# Substitutions in a nanobody directed at antitoxin HigA-2

The starting design was a 116-residue nanobody that sat against a patch of helices and loops on the bacterial antitoxin HigA-2, using all three complementarity-determining regions (CDRs) and part of its framework. All structures and effects on binding were computational predictions, not measurements.

Target sequence: MTRKKRNSRILQEVHEMASDLHRIGLIDKRRMREFDALCHLDVHEMPPQKIKSLRQQARVSQAVFAALLNTSVSTVQKWEIGDKKPSGPSLKLLNLIERKGLEAVL

Starting nanobody: QVQLQESGGGLVQPGGSLRLSCAASGDKPRFLDTGWYRQSPGKQRELVATILPGGRTIHVYSVKGRFTISRENAKNAWYLQMNSLKPEDTGVYYCHAFLENDGESWGQGTQVTVSS

Numbering is sequential along each chain and follows no antibody scheme. In CDR1, D33 hydrogen-bonded to target S61, while R30 and L32 lay beside target R59. CDR2 covered the target's hydrophobic V64, L68 and L106, and its R56 paired with target E103. In CDR3, F98 rested on target V60 and S61, and E100 and D102 formed salt bridges with target R59 and R55, respectively. Framework residues Y37 and L47 met target A63 and V64.

## Trial 1: G103→K

Lysine replaced binder G103, a CDR3 residue with no consistent target contact. Predicted binding was stronger, and the variant became the working design. The lysine did not engage the target either. Elsewhere, binder E100 lost its salt bridge to target R59 and binder R56 approached the like-charged target R33, so the contacts did not explain the gain.

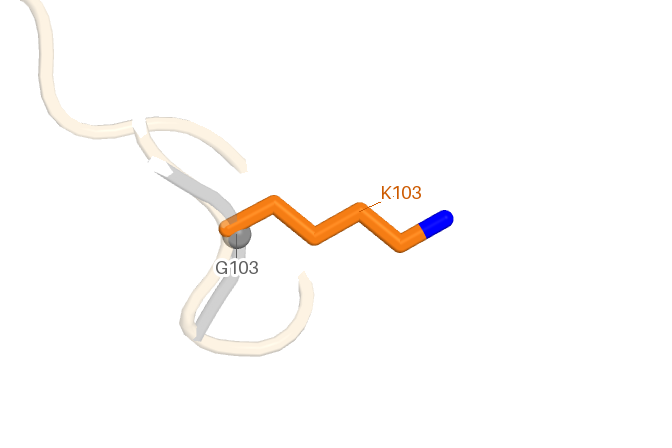
The G103→K substitution, with the old residue gray and the new one orange; target residues, otherwise blue, are too distant to appear. Throughout, dashed lines are the polar contacts of just the one model drawn; a bond that most other predictions lack is treated as absent in the text.

## Trial 2: D102→N

Binder D102, which formed a salt bridge from CDR3 to target R55, was changed to asparagine. The substitution was predicted to be harmful and was dropped. N102 only grazed target Q56. Because asparagine is close to aspartate in shape but neutral, the missing charge was the likely cause.

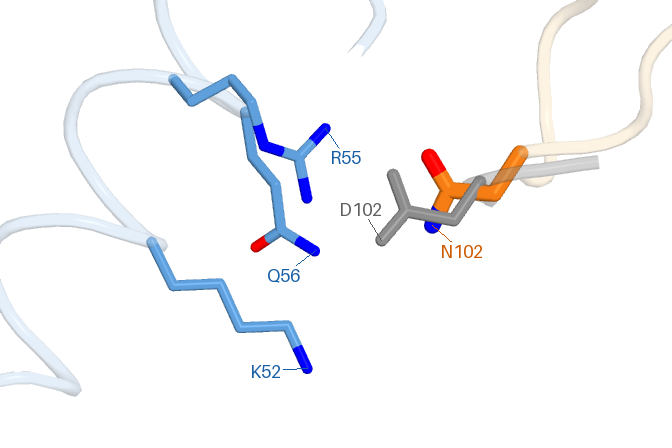
Binder D102→N with target K52, R55 and Q56.

## Trial 3: I58→D

In CDR2, I58 lay against target L68 and L106 before its replacement by aspartate. Predicted binding was far weaker, and isoleucine stayed. The variant could not be placed reliably on the target, probably because burying a carboxylate among leucines strips it of water without offering a polar partner.

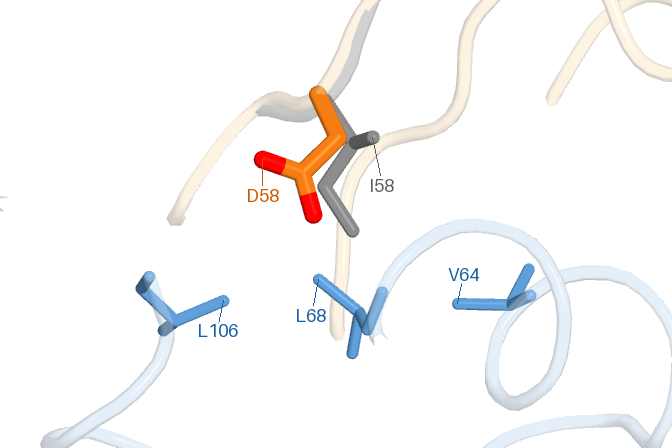
Binder I58→D, laid onto the earlier pose, with target V64, L68 and L106.

## Trial 4: T50→R

Arginine was introduced in place of CDR2 residue T50, which touched target V64. This was predicted to destabilize the complex severely and was not retained. No well-defined binding mode emerged. A long, charged side chain may not have fitted where the small threonine met a nonpolar surface.

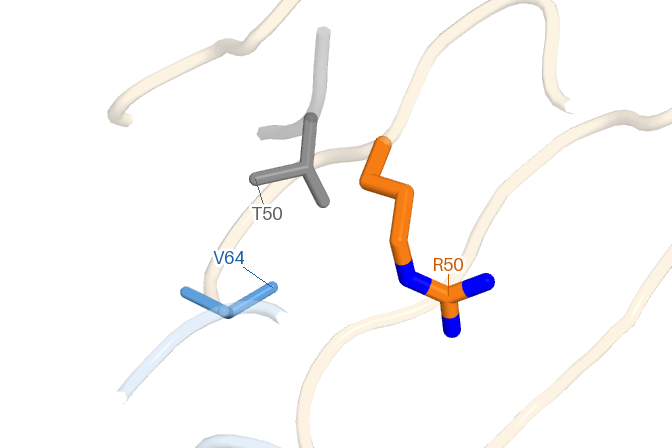
Binder T50→R beside target V64.

## Trial 5: D33→F

Binder D33 hydrogen-bonded to the backbone and side chain of target S61 and leaned on target V64. Changing it to phenylalanine was expected to hurt greatly, so the working design kept aspartate. The variant's position on the target was uncertain. The ring could not reproduce those hydrogen bonds, and its bulk may also have crowded the target loop.

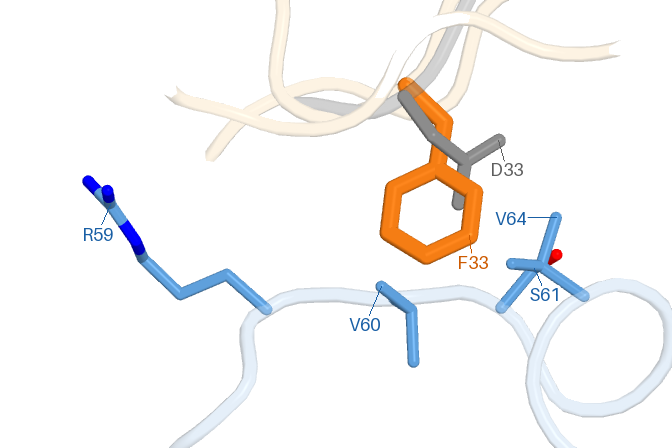
Binder D33→F, superposed on the earlier pose, with target R59, V60, S61 and V64.

## Trial 6: R56→L

Leucine replaced CDR2 residue R56, which paired with target E103, rested on target L106 and lay near the positive target R33. The variant underperformed in silico and was set aside. L56 kept only the contact with L106, suggesting that a shorter, wholly aliphatic side chain was a poorer match for this partly charged surface.

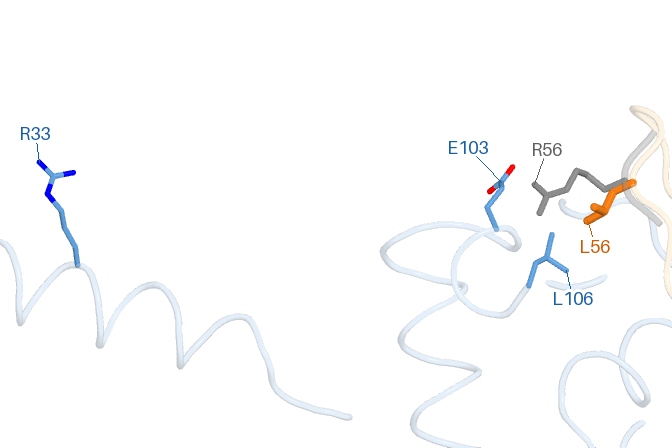
Binder R56→L with target R33, E103 and L106.

## Trial 7: D102→T

Binder D102, the partner of target R55, was next changed to threonine. Predicted binding weakened, and aspartate remained. T102 made no lasting target contact, binder L47 came away from target V64, and binder R56 was no longer near target R33. As with asparagine, loss of the salt bridge was the simplest explanation.

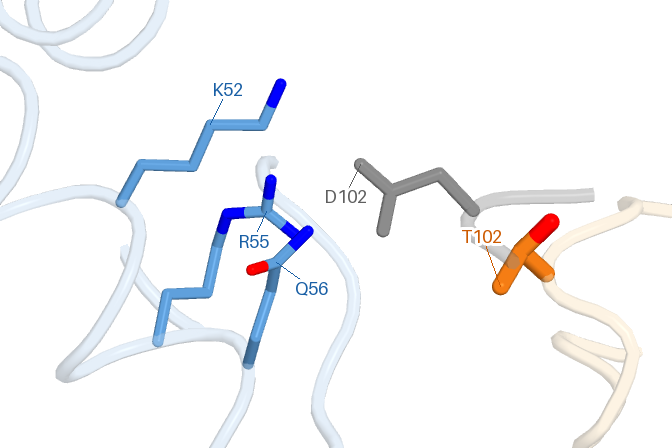
Binder D102→T with target K52, R55 and Q56.

## Trial 8: D102→W

The same aspartate, still paired with target R55, was exchanged for tryptophan. The substitution was predicted to destabilize the complex and was discarded. The indole lay against target Q56 and R59, and binder R56 again left the vicinity of target R33. The added packing apparently could not make up for the lost charge pair.

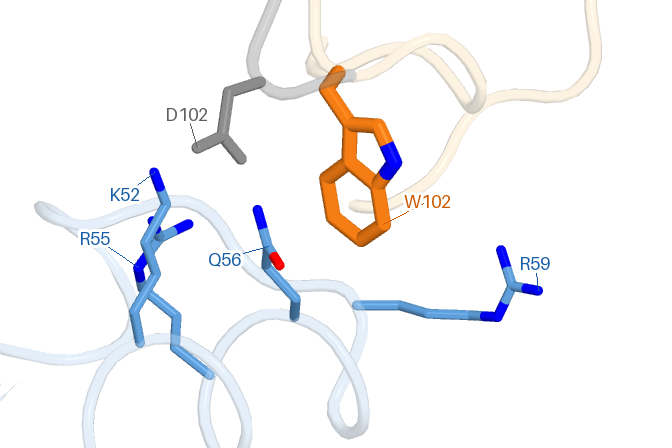
Binder D102→W with target K52, R55, Q56 and R59.

## Trial 9: L52→I

CDR2 residue L52, which contacted target L106, was replaced by its isomer isoleucine. The change was predicted to be helpful and entered the working design. I52 reached target V60 as well as L106, and binder R56 no longer sat close to target R33. Branching nearer the backbone probably fitted this hydrophobic patch more closely.

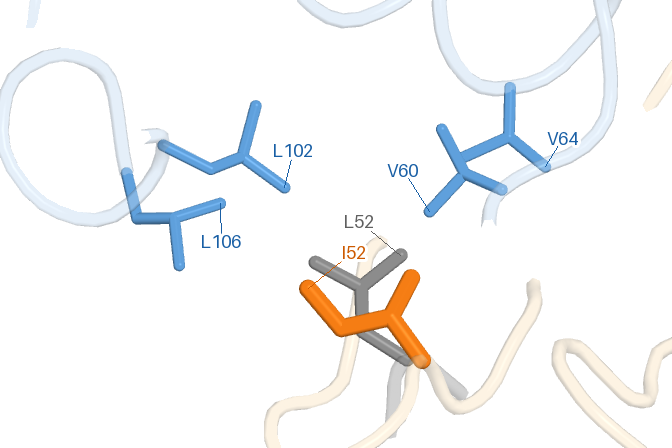
Binder L52→I with target V60, V64, L102 and L106.

## Trial 10: L32→E, I52→Y and R56→H

This trial combined L32→E in CDR1 with I52→Y and R56→H in CDR2. Beforehand, L32 touched target R59, I52 touched target V60 and L106, and R56 engaged target E103 and L106. The variant underperformed badly in silico, and none of its substitutions was kept. It found no dependable orientation on the target. Tyrosine may have been too large for position 52, but the individual effects could not be separated.

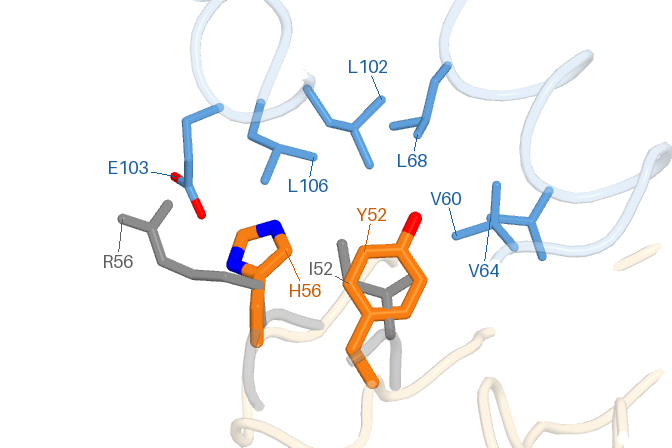
Binder R56→H and I52→Y, laid onto the earlier pose, with target V60, V64, L68, L102, E103 and L106.

## Trial 11: R56→K

Lysine took the place of binder R56, which bridged to target E103 and lay on target L106. The substitution was predicted to be harmless but no improvement, so arginine stayed. K56 retained the L106 contact without the salt bridge, which therefore seemed dispensable. Length or a polar, positive tip may have distinguished lysine from leucine.

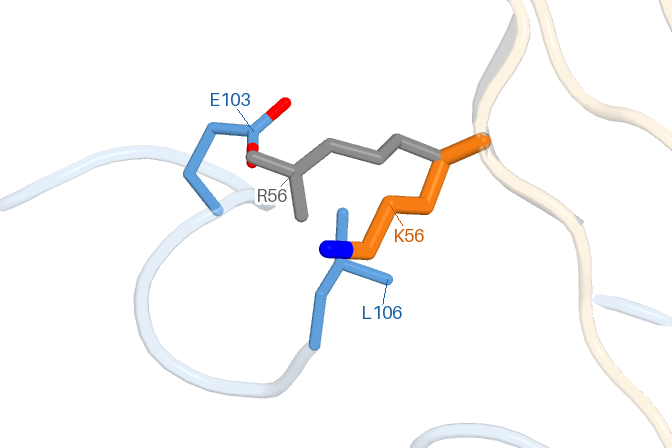
Binder R56→K with target E103 and L106.

## Trial 12: D33→E

Binder D33, hydrogen-bonded to target S61 and touching target V64, was lengthened to glutamate. This was predicted to stabilize the complex and was carried forward. E33 preserved those interactions and added packing against S61. Binder I52 gained contact with target V64 as binder T50 lost it, and binder F98 gave up a contact with target R59. The extra methylene plausibly let the carboxylate hold its partners while the interface settled into a better fit.

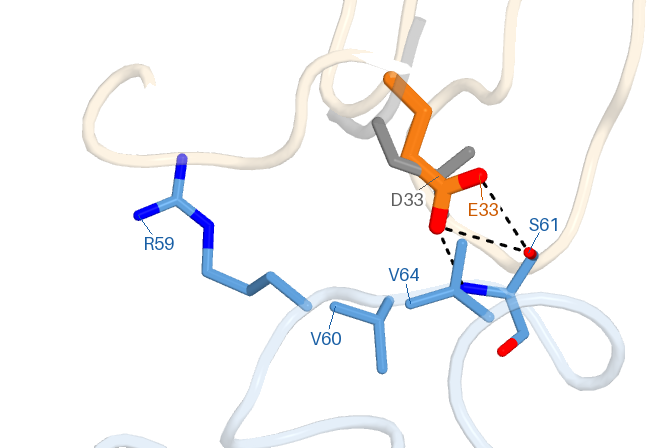
Binder D33→E with target R59, V60, S61 and V64.

## Trial 13: I58→L

Binder I58, now resting on target L68, was changed to leucine. Predicted binding was about the same, and the working design was left alone. L58 contacted target V64 and L68. Taken with the aspartate result, this suggested that hydrophobic character mattered more here than exact branching.

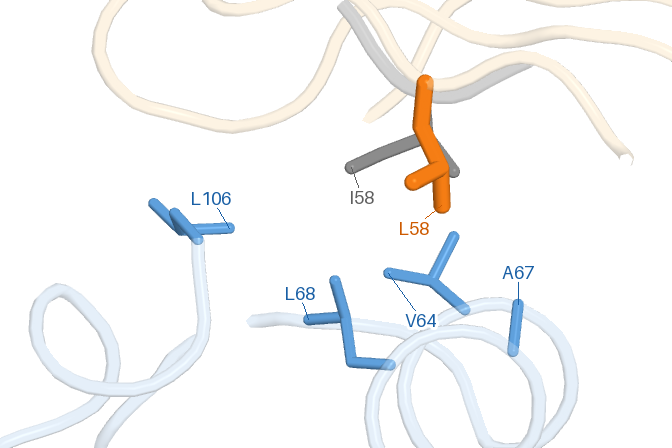
Binder I58→L with target V64, A67, L68 and L106.

## Trial 14: E33→N

Asparagine replaced binder E33, which hydrogen-bonded to target S61 and lay against it and target V64. The substitution was predicted to be very harmful and was rejected. N33 bonded instead to the backbone of target R59. Binder T50 and F98 regained their contacts with target V64 and R59, respectively, while binder I52 lost target V64. A neutral amide was apparently a poor stand-in for a carboxylate facing S61.

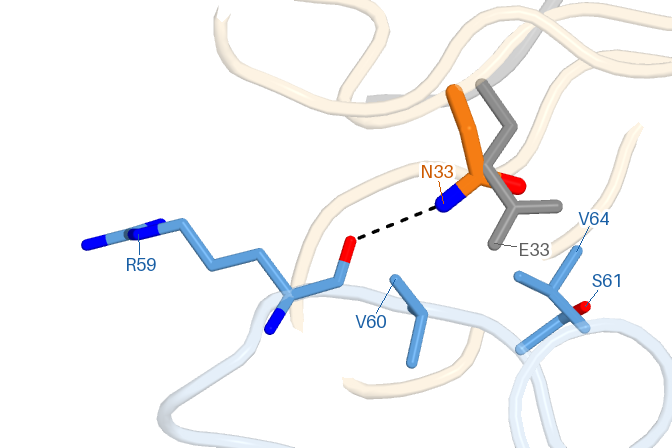
Binder E33→N with target R59, V60, S61 and V64.

## Trial 15: D102→S

Binder D102, at this point paired with target R55 and hydrogen-bonded to target Q56, was shortened to serine. The change was expected to hurt and was not adopted. S102 had no persistent partner on the target, again pointing to a need for negative charge within reach of R55.

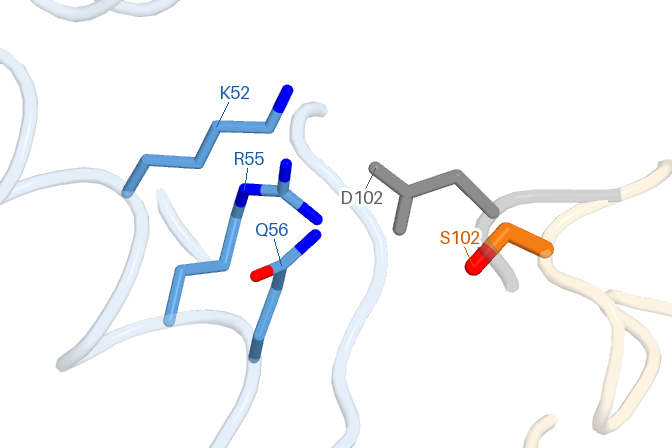
Binder D102→S with target K52, R55 and Q56.

## Trial 16: E33→T

Threonine was tried in place of binder E33, which engaged target S61 and V64. Predicted binding was much weaker, so glutamate was retained. No trustworthy arrangement of the complex was obtained. Although threonine can form hydrogen bonds, its short, uncharged side chain probably could not hold S61 as the acids did.

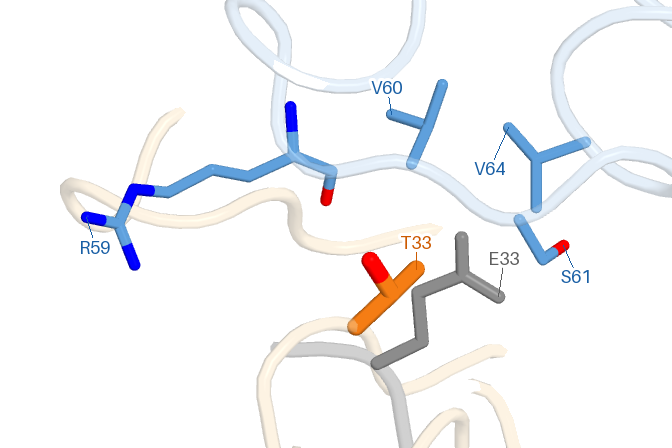
Binder E33→T, superposed on the earlier pose, with target R59, V60, S61 and V64.

## Trial 17: R30→S, R56→I and I58→L

The binder received R30→S, R56→I and I58→L together. R30 had been near the like-charged target R59, R56 had engaged target E103 and L106, and I58 had touched target L68. The set was expected neither to help nor to hurt and was not kept. S30 had no regular target contact, I56 only brushed L106, and L58 stayed on L68, while binder I52 lost L106. Relief of charge repulsion may have offset the lost contacts.

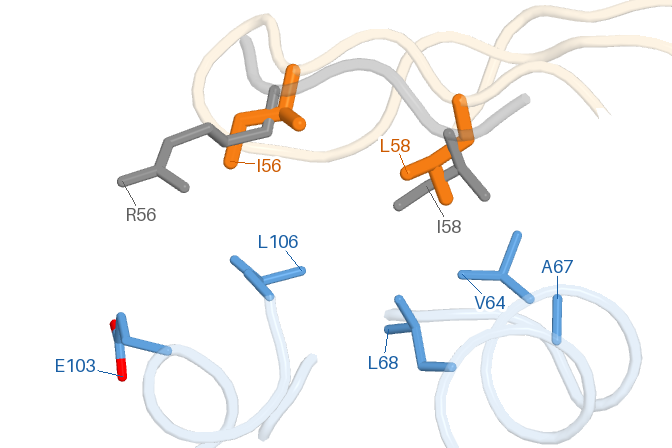
Binder I58→L and R56→I with target V64, A67, L68, E103 and L106.

## Trial 18: L32→F, P53→L and R56→Y

Here L32→F in CDR1 accompanied P53→L and R56→Y in CDR2. Both L32 and P53 had touched target R59, and R56 had contacted target E103 and L106. The variant outperformed the working design in silico and replaced it. F32 and L53 lay against R59, and Y56 rested on L106 with no salt bridge. Larger side chains may have covered these residues more fully, although no single substitution could be credited.

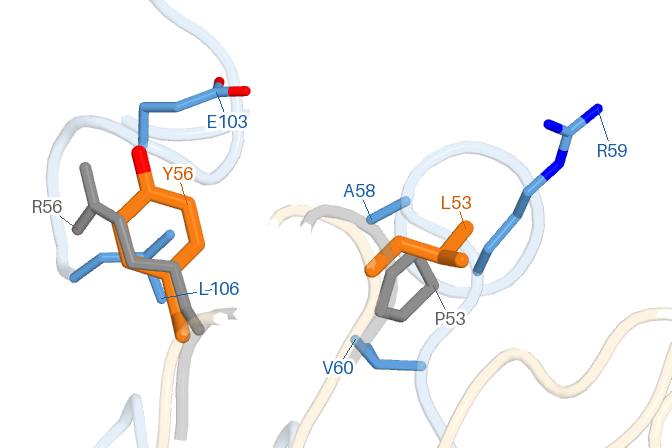
Binder R56→Y and P53→L with target A58, R59, V60, E103 and L106.

## Trial 19: T50→L, L53→F and D102→R

Binder substitutions T50→L, L53→F and D102→R were made at once. T50 had only skimmed target V64, L53 had lain on target R59, and D102 had engaged target R55 and Q56. The combination was predicted to be strongly destabilizing and was discarded. The nanobody had no reliable placement. Repulsion between R102 and target R55 was a plausible contributor, but crowding from the other substitutions could not be excluded.

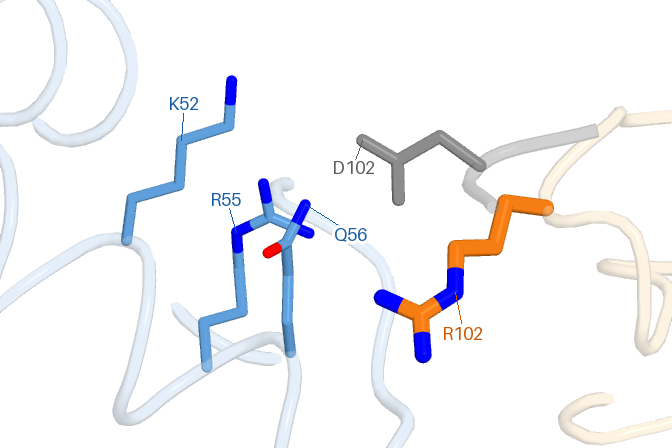
Binder D102→R with target K52, R55 and Q56.

## The final design

The best design overall came from trial 18 and carried L32→F, D33→E, L52→I, P53→L, R56→Y and G103→K. Its predicted binding was far stronger than that of the starting nanobody, and its interface was modelled with confidence.

Final nanobody: QVQLQESGGGLVQPGGSLRLSCAASGDKPRFFETGWYRQSPGKQRELVATIILGGYTIHVYSVKGRFTISRENAKNAWYLQMNSLKPEDTGVYYCHAFLENDKESWGQGTQVTVSS

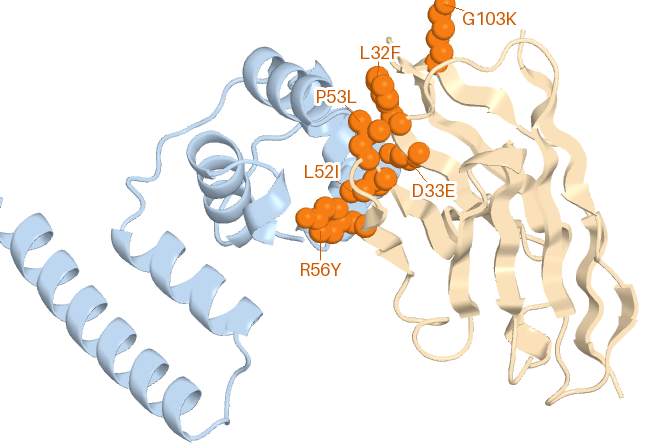
The whole final complex, with the target pale blue, the binder pale orange and side chains that differ from the start shown as orange spheres.

## What the predictions favored

The predictions favored acidic anchors at binder positions 33 and 102. Position 33 called for a carboxylate hydrogen-bonded to target S61, with glutamate preferred over aspartate. At position 102, aspartate facing target R55 and Q56 outperformed every replacement tried.

Hydrophobic packing supplied much of the remaining interface. Binder I52 covered target V60, V64 and L106, and isoleucine or leucine at binder position 58 suited target V64 and L68. Binder F32 and L53 against target R59 and binder Y56 against target L106 were favored as a group, with no need for a salt bridge to target E103. Binder Y37 and F98 also made contacts but were never varied, whereas K103 was favored without a lasting contact.

The changes to avoid were loss of either acid, especially at binder position 33, leucine alone at position 56, and charges aimed at the target's hydrophobic patch, as with aspartate at binder position 58 or arginine at position 50.